The binder covered a mostly helical surface of the transcriptional regulator SlyA from Planctomycetaceae, where hydrophobic patches lie among arginines and histidines. It was a 65-residue minibinder with three helices, the third supplying much of the interface. Every structure and every effect on binding described here was computed, not measured.

Target sequence: MSEEKSEHGICYWLAVTSHALRKVFDAELSGEGITLRQFEVLAWLTNEGEMSQNALAEMMNLEPGTLAGILCRMERDGWLERRCCSDDRRRKLLQPTEFARTEWDRLSSICDRVRGIATAGISEEELEVFRDVCDRVRNNLQEAGNEESSPIEIATPRKAVVA

Starting binder: PFSFFNFSREEIKEQERIQKEFDEFLDNNPDDPSAIRKLISENSPTKLLKAFLRDLYFLLFFPFR

Co-folded model of the target and the binder:
Amino acid sequence: MSEEKSEHGICYWLAVTSHALRKVFDAELSGEGITLRQFEVLAWLTNEGEMSQNALAEMMNLEPGTLAGILCRMERDGWLERRCCSDDRRRKLLQPTEFARTEWDRLSSICDRVRGIATAGISEEELEVFRDVCDRVRNNLQEAGNEESSPIEIATPRKAVVA
Amino acid sequence: PFSFFNFSREEIKEQERIQKEFDEFLDNNPDDPSAIRKLISENSPTKLLKAFLRDLYFLLFFPFR
Repeated sequence: MSEEKSEHGICYWLAVTSHALRKVFDAELSGEGITLRQFEVLAWLTNEGEMSQNALAEMMNLEPGTLAGILCRMERDGWLERRCCSDDRRRKLLQPTEFARTEWDRLSSICDRVRGIATAGISEEELEVFRDVCDRVRNNLQEAGNEESSPIEIATPRKAVVA
Repeated sequence: PFSFFNFSREEIKEQERIQKEFDEFLDNNPDDPSAIRKLISENSPTKLLKAFLRDLYFLLFFPFR
């Protein structure tokens, strides 16, 4: 077993690892008649409850048009339905169908099994370190993104609280 | 949970482009690390991290409830 100098940075390893994981997840879910993106829609709705299409697009970091296509196919295939909001005839909220709700435990168990395969031989301590590293990278990226110059004019000064 | 939903429309569009480009490239070039590294060098590191990090969080850590 050779120790080699890394020619590859974090971007390389994240790209190849995420690609490998997505392929396996999609392959396992395809036998259930659902894509990984469609599973993610159900995951968000199950965790957060019903929501508008725009809210879901924000959760999934998808262009509205991209999500619209996904949702159209999910409605056609019986995974998803829209409800009119009780006090606004124009507002539609997305929710899983009764069929999707009865299938959820089975679908999520398949995905948990894929995770078990992908992380086989990796300890819980190692995974927690990896999760922590990922979270720290995410926080650093958010701080870098906060360097955006002034947004809209009215930068009405509030009392400076930095002591 | 993740706070990536504060991305601008331009950032979201770029993440979708990157993910599609890399998926297609990796499907066709699985054994060419130097070609993958070249594709990486043609993109902003922060945009690449944003595109792939959220994906990994979902696949490995998102609570399925």

Each mutant was built from, and compared with, the best design so far, called the template. All edits were in the binder.

## Mutant 1

F4L, L26F, P33A and L53A were made together. On the target, Leu26 had touched Val16 and His19, Pro33 Tyr12, and Leu53 Cys134, Val137 and Arg138. The mutant came out far behind in the prediction. Ala53 made no lasting contact, Phe26 kept only His19 and Ala33 merely grazed Tyr12, so thinner hydrophobic packing was a plausible cause.

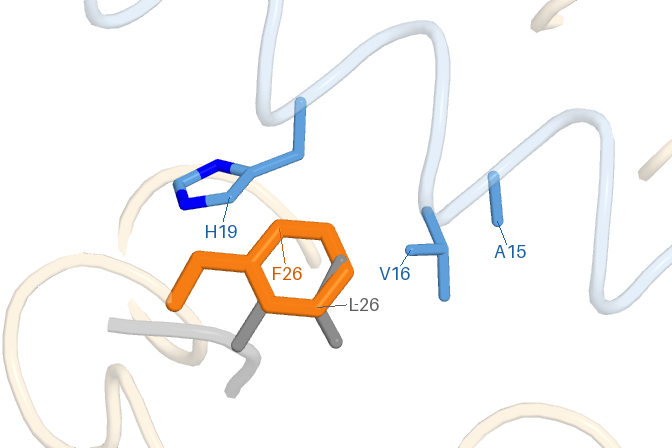
L26F beside target Ala15, Val16 and His19, with the old side chain gray, the new one orange and target residues blue. The close-ups each come from a single predicted structure, whose polar contacts are dashed; the text counts only contacts that most of the models share.

## Mutant 2

This mutant combined F2P, N6D and R37E. Binder Phe2 had rested on target Arg138, while binder Arg37 in helix 2 only brushed target Glu7, His8 and Tyr12. It outperformed the template in silico, and all three edits were carried forward. Glu37 hydrogen-bonded to target His8 and packed against it and Tyr12, and binder Phe5 gained a backbone hydrogen bond to target Asn61. Either gain may have helped.

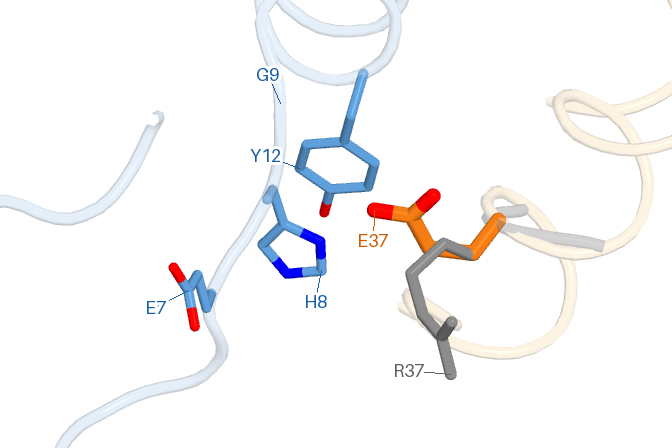
R37E near target Glu7, His8 and Tyr12.

## Mutant 3

The edits were F5Y, R9F, F58N and L59D. In helix 3, Phe58 had covered target Phe39, Glu40 and Ala43, and Leu59 target Leu21, Arg22, Phe25 and Leu36. The prediction put this mutant behind. Both replacements kept their backbone hydrogen bonds to target Arg115 but shed most of the packing. Asp59 also brought negative charge near target Glu40, probably a poor fit for this largely nonpolar pocket.

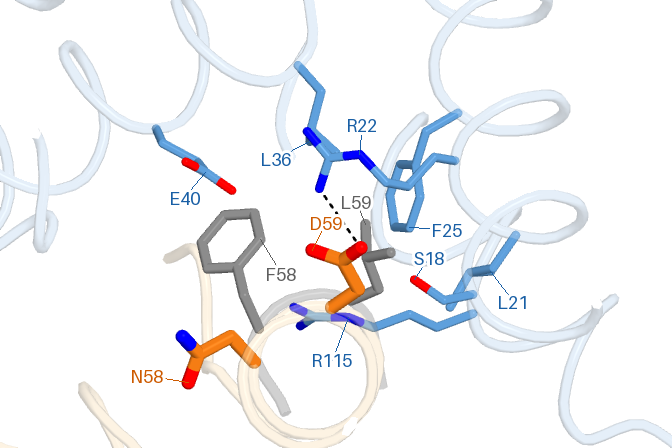
L59D and F58N with target Leu21, Phe25, Leu36, Glu40 and Arg115.

## Mutant 4

D27E and R54Q accompanied L59Y, which replaced the same pocket leucine. Binder Asp27 had bonded to target His19 and Lys23, and Arg54 had formed a salt bridge with target Glu40. The mutant came out about level in the prediction, and the template stayed. Tyr59 retained the leucine's contacts and added target Ser18, suggesting room for a ring. Gln54 traded the salt bridge for a hydrogen bond to target Asn61.

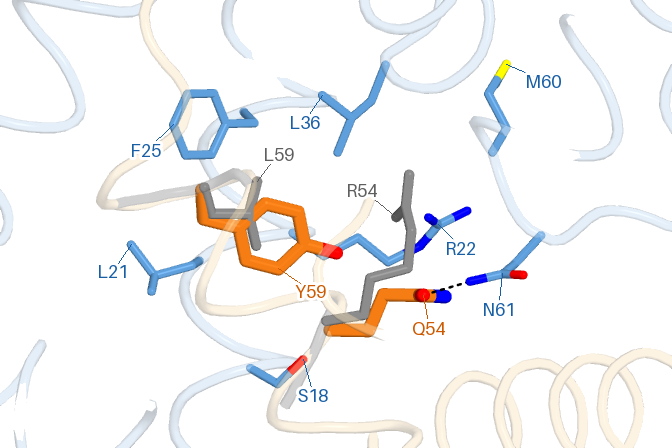
L59Y and R54Q among target Ser18, Leu21, Phe25, Leu36 and Asn61.

## Mutant 5

E16Y and L26E in helix 1 were joined by F64M in the C-terminal loop. On the target, Glu16 had hydrogen-bonded to Glu63 and Thr66, Leu26 had touched His19, and Phe64 had sat against Phe39, Ser108, Cys111 and Arg115. The mutant underperformed badly in silico. Tyr16 lost both hydrogen bonds, and Met64 reached target Trp104 but left Ser108 and Arg115. Either loss could have contributed.

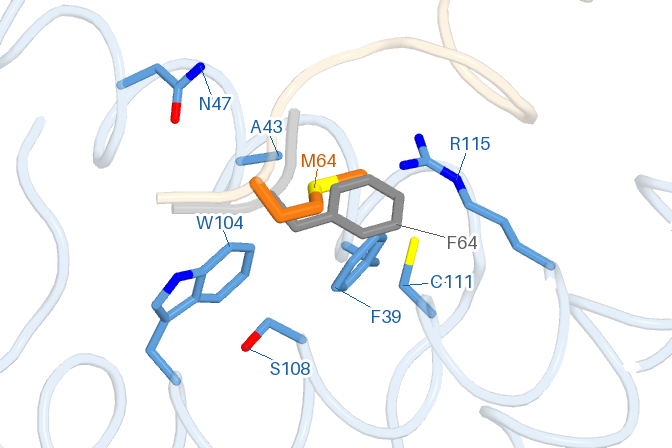
F64M amid target Phe39, Trp104, Ser108, Cys111 and Arg115.

## Mutant 6

Next came D27T, L49W, D55Y and L60D. Leu49 had packed against target Ile10, Cys11 and Leu141, Leu60 against target Leu21 and Phe130, and Asp55 had paired with target Arg22. This combination came out behind in the prediction. Trp49 shifted toward target Leu14 and Val137, and Tyr55 lost the salt bridge. Asp60 formed one with target Arg131, which perhaps could not repay its lost hydrophobic contacts.

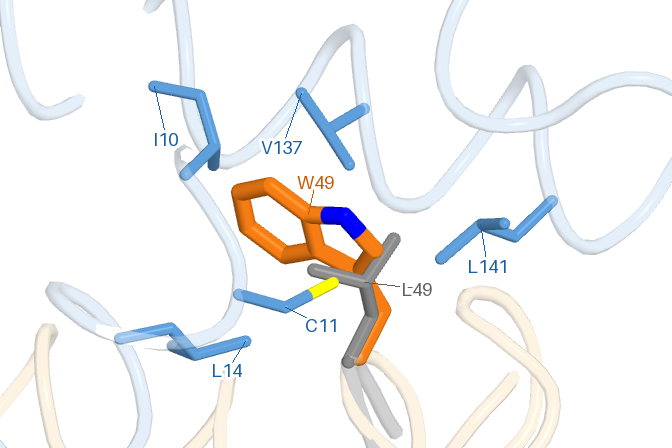
L49W against target Ile10, Cys11, Leu14, Val137 and Leu141.

## Mutant 7

D6Q, F22Y, L56Q and R65D were tested as a set. On the target, Phe22 had touched Ala15, Leu56 had lain against Leu14, Thr17 and Ser18, and Arg65 had bonded through its backbone to Asn47. In silico, the mutant underperformed by a wide margin. Gln56 hydrogen-bonded to target Leu14 and Ser18, but burying an amide may have been costly. Tyr22 nearly lost its contact, and Asp65 left target Asn47.

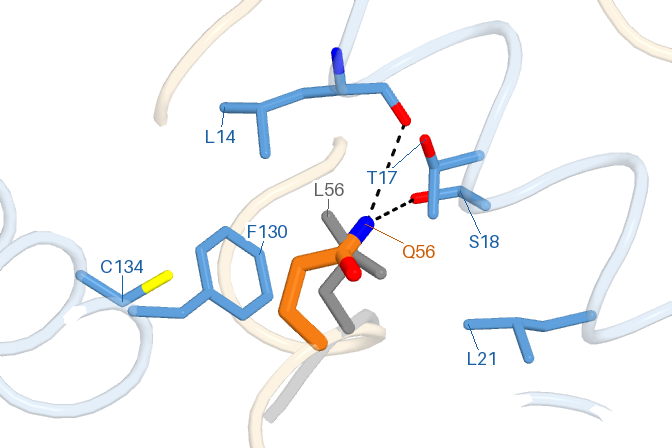
L56Q beside target Leu14, Thr17, Ser18 and Phe130.

## Mutant 8

The edits were F4Y, Q19Y, E37F and R54N. Binder Phe4 had touched target Arg138, Glu37 target His8 and Tyr12, and Arg54 target Glu40, Met60 and Asn61. The prediction showed little difference, so the template was retained. Phe37 and Asn54 hardly reached the target, while Tyr4 gained hydrogen bonds to target Cys134 and Asp135. Gains may have offset losses, or the lost contacts mattered little.

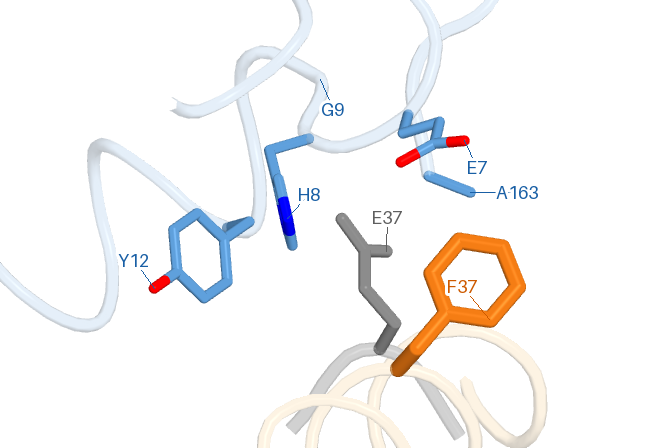
E37F near target Glu7, His8, Tyr12 and Ala163.

## Mutant 9

Three phenylalanines changed through F4H, F52W and F64Y. Phe52 in helix 3 had covered target Leu14 and Ala15, and Phe64 had occupied the site by target Phe39 and Cys111. The mutant came out well behind in the prediction. Both larger rings touched more of the target, and Tyr64 hydrogen-bonded to target Arg115. Those gains did not explain the result, although binder Phe5 also slipped off target Leu141.

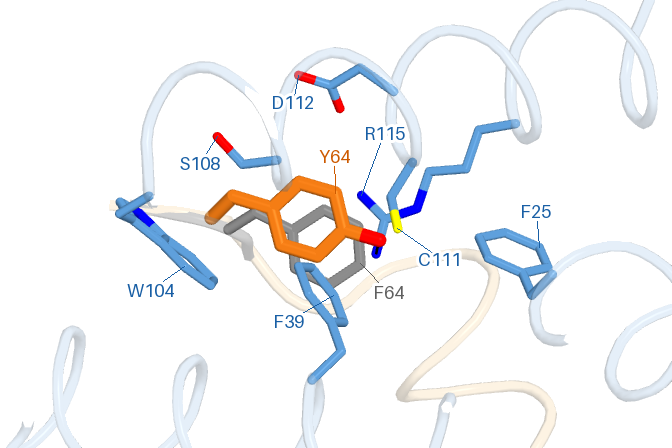
F64Y with target Phe39, Trp104, Cys111, Asp112 and Arg115.

## Mutant 10

P2M, L53K and F64I were combined. Leu53 had packed against target Leu14, Cys134, Val137 and Arg138, and Phe64's partners had included target Arg115. The mutant strongly underperformed the template in silico. Lys53 kept only its packing on target Cys134 and placed positive charge near Arg138, a likely repulsion. Ile64, like the earlier methionine, no longer touched target Arg115.

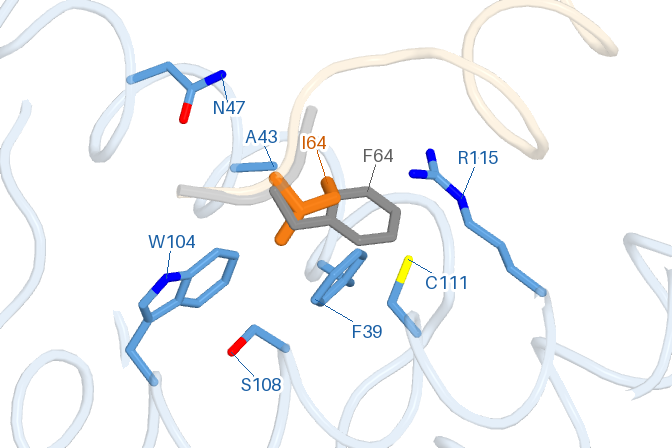
F64I among target Phe39, Trp104, Ser108, Cys111 and Arg115.

## Mutant 11

F5Y, F7Y and F52Y each added a hydroxyl, alongside L26K. On the target, Phe5 had touched Arg138 and Leu141, Leu26 His19, and Phe52 Leu14 and Ala15. The prediction left this mutant far behind. Tyr52 hydrogen-bonded to target His19, but Lys26 lost contact and binder Asp27 lost its own bond to that histidine. Tyr5 also gave up its packing. Disruption around target His19 was one possible cause.

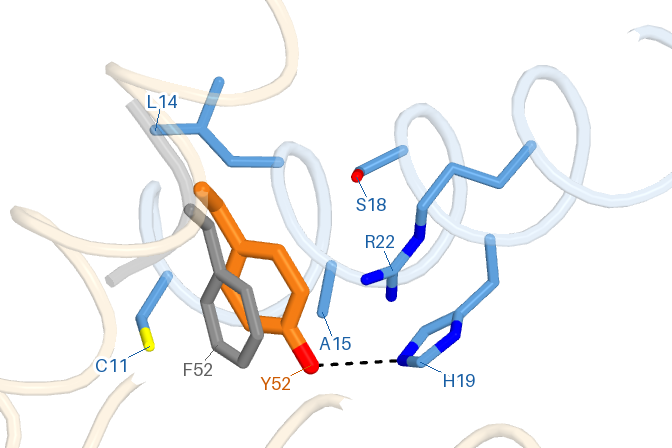
F52Y next to target Leu14, Ala15, Ser18 and His19.

## Mutant 12

D27K was combined with L53W and R54V. Asp27 had paired with target His19 and Lys23, Leu53 had lain by target Cys134 and Arg138, and Arg54 had bridged to target Glu40. Underperformance in silico was large. Both salt bridges disappeared, and Trp53 gained target Ile10 while losing Arg138. Reversing a charge beside a target lysine probably hurt, and the bulky indole may have fitted poorly.

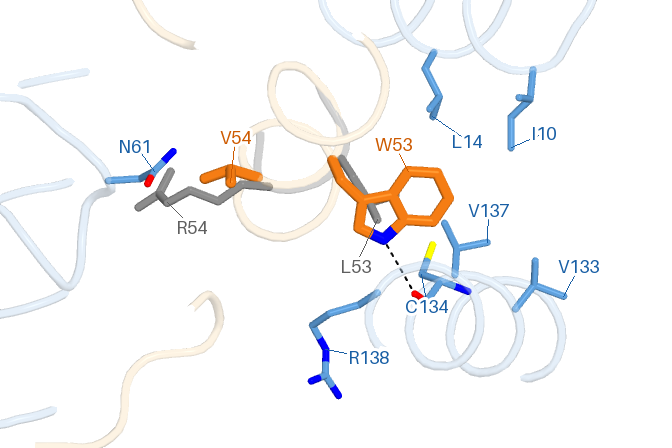
L53W and R54V with target Ile10, Leu14, Asn61, Cys134, Val137 and Arg138.

## Mutant 13

This set comprised L26S, T46V, R54S and F62W. On the target, Leu26 had touched His19, Arg54 Glu40, Met60 and Asn61, and Phe62 Ala43, Trp44 and Asn47. The mutant came out far behind in the prediction. Trp62 and Ser26 kept the same partners, while Ser54 made no stable contact. Since Asn54 had been tolerated with little contact, these changes offered no clear explanation.

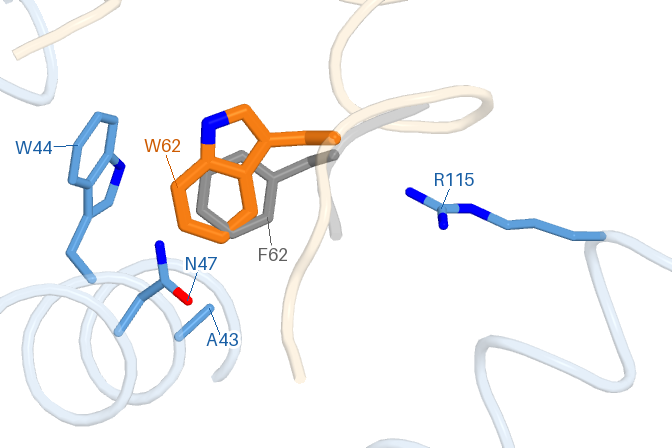
F62W against target Ala43, Trp44, Asn47 and Arg115.

## Mutant 14

P1S accompanied L49I, D55Q and L56I in helix 3. On the target, Leu49 had touched Ile10, Cys11 and Leu141, Asp55 had paired with Arg22, and Leu56 had met Leu14, Thr17 and Ser18. The mutant came out ahead in the prediction and became the template, with all four edits. Ile49 added target Leu14, Ile56 added Leu21 and Phe130, and Gln55 exchanged its salt bridge for a hydrogen bond to target Ser18. Broader packing at unchanged side-chain size may have helped, though no edit was isolated.

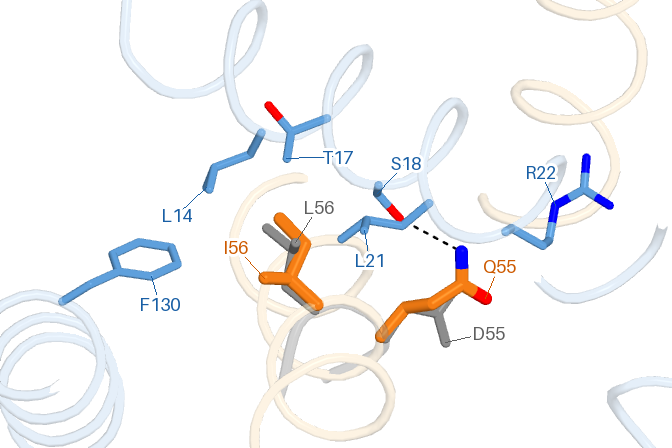
L56I and D55Q among target Leu14, Ser18, Leu21, Arg22 and Phe130.

## Mutant 15

Q15S, P33A and P45Q lay at the interface's edge. Gln15 had made no lasting contact, Pro33 had touched target Tyr12, and Pro45 had grazed target Cys11. In silico the mutant roughly tied with the template, which was kept. Ala33 still met target Tyr12 and Gln45 packed on target Cys11. This suggested that P33A was not the main problem in mutant 1.

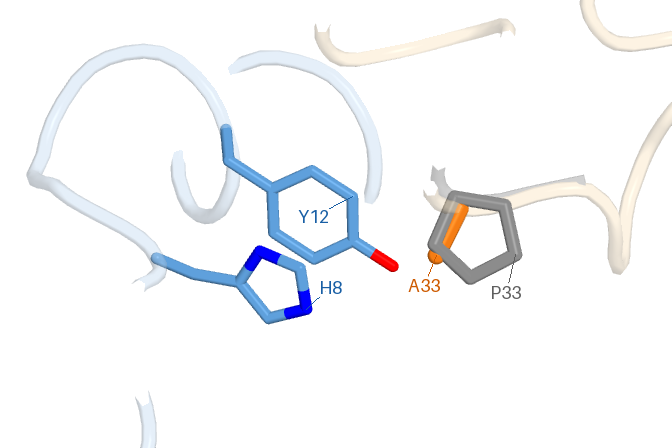
P33A near target His8 and Tyr12.

## Mutant 16

D6A, F22L, L53H and F62M were introduced together. On the target, Phe22 had touched Ala15, Leu53 Cys134 and Val137, and Phe62 Ala43, Trp44 and Asn47. This mutant underperformed in silico. Met62 preserved its partners, but Leu22 lost contact and His53 swapped target Val137 for Arg138. Reduced nonpolar packing was a likely factor.

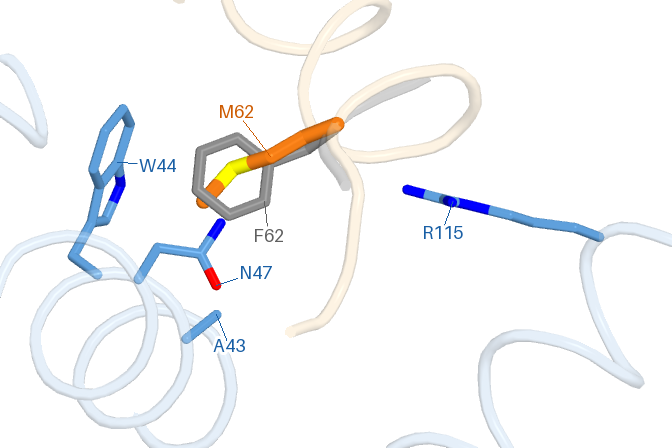
F62M beside target Ala43, Trp44, Asn47 and Arg115.

## Mutant 17

The edits were D6W, F22D and E37D. Phe22 had rested on target Ala15, and Glu37 had engaged target His8 and Tyr12. The prediction placed the mutant a long way behind. The shorter Asp37 only skimmed its partners, while Asp22 left target Ala15 to bond with His19 and Arg22. As Phe37 had been tolerated, losing the ring at binder position 22 seemed the likelier cause.

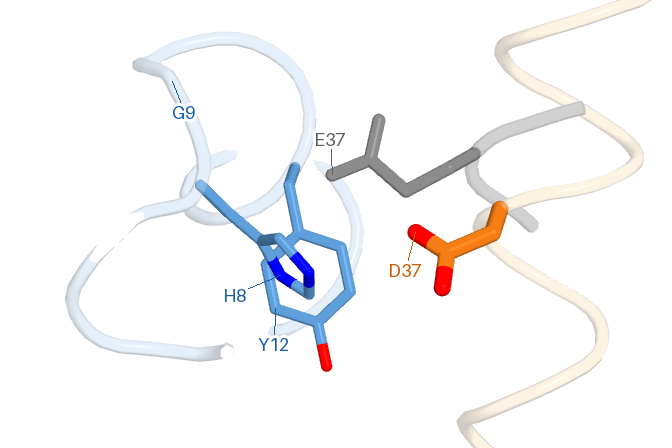
E37D near target His8, Gly9 and Tyr12.

## Mutant 18

E16V, L59A and F61L were made together. Glu16 had hydrogen-bonded to target Glu63 and Thr66, Leu59 had filled the pocket by target Leu21, and Phe61 had touched target Leu127, Phe130 and Arg131. The mutant came out behind in the prediction. Val16 lost contact, Ala59 no longer reached target Arg22 or Leu36, and Leu61 lost target Leu127. The smaller side chains probably left the surface underfilled.

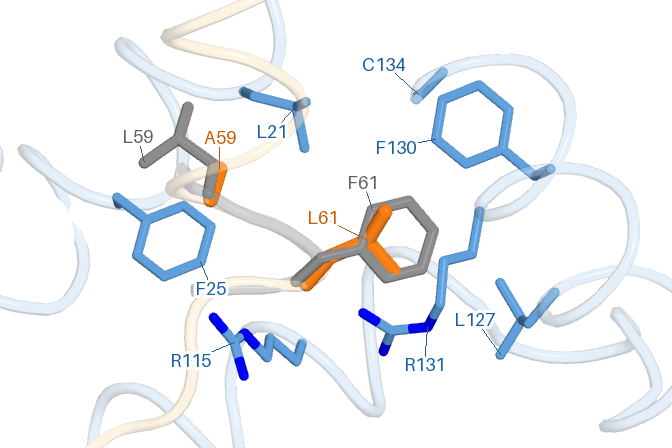
L59A and F61L with target Leu21, Phe25, Leu127, Phe130 and Arg131.

## Mutant 19

F4L and L26F returned, with I49L and Q55R. On the target, Phe4 had touched Cys134 and Arg138, Leu26 His19, Ile49 a patch including Leu14, and Gln55 Ser18 and Arg22. The mutant underperformed heavily in silico. Leu49 lost target Leu14, and Arg55 put like charge beside target Arg22, probably unfavorably. Phe26 gained contacts, but binder Asp27 lost its hydrogen bond to target His19, as in mutant 1.

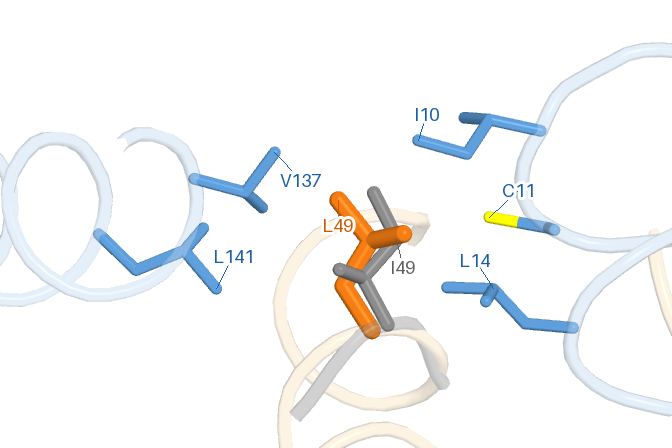
I49L against target Ile10, Cys11, Leu14 and Leu141.

## What the predictions favored

The best design was mutant 14, which carried P1S, F2P, N6D, R37E, L49I, D55Q and L56I and outperformed the starting binder in silico.

Final binder: SPSFFDFSREEIKEQERIQKEFDEFLDNNPDDPSAIEKLISENSPTKLIKAFLRQIYFLLFFPFR

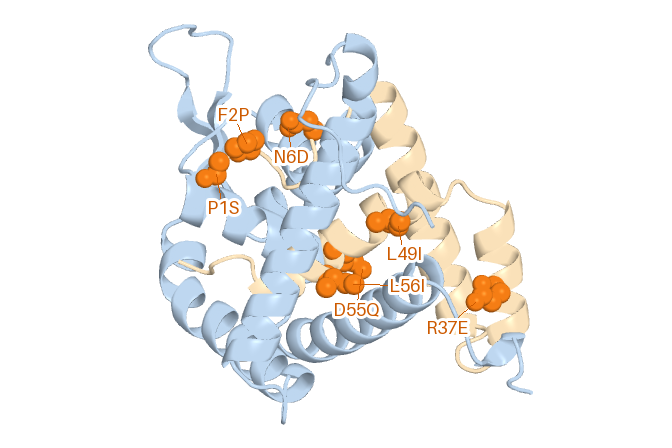
The whole final complex, with the target pale blue, the binder pale orange and side chains that differ from the start as orange spheres.

Because edits came in groups, preferences at single positions remained inferences. The predictions favored a hydrophobic helix 3: medium aliphatic side chains at binder positions 49, 53, 56 and 60, facing target Leu14, Leu21, Phe130, Cys134 and Leu141, and leucine or possibly tyrosine at 59. They also favored keeping binder Leu26 and the phenylalanines at 22, 52, 58, 61, 62 and 64. Every mutant altering one of these came out behind.

Polar side chains suited the margins, with binder Glu16 at target Thr66, an acid at 27 near target His19, and Gln55 at target Ser18. The binder's C-terminal backbone hydrogen-bonded to target Arg115 and Asn47. Binder positions 15, 33 and 45 appeared tolerant.

The predictions argued against putting charges or amides in hydrophobic pockets, shrinking core side chains, enlarging the well-seated phenylalanines, and placing positive charge near target Arg22, Lys23 or Arg138. Extra contacts alone did not ensure better predicted binding.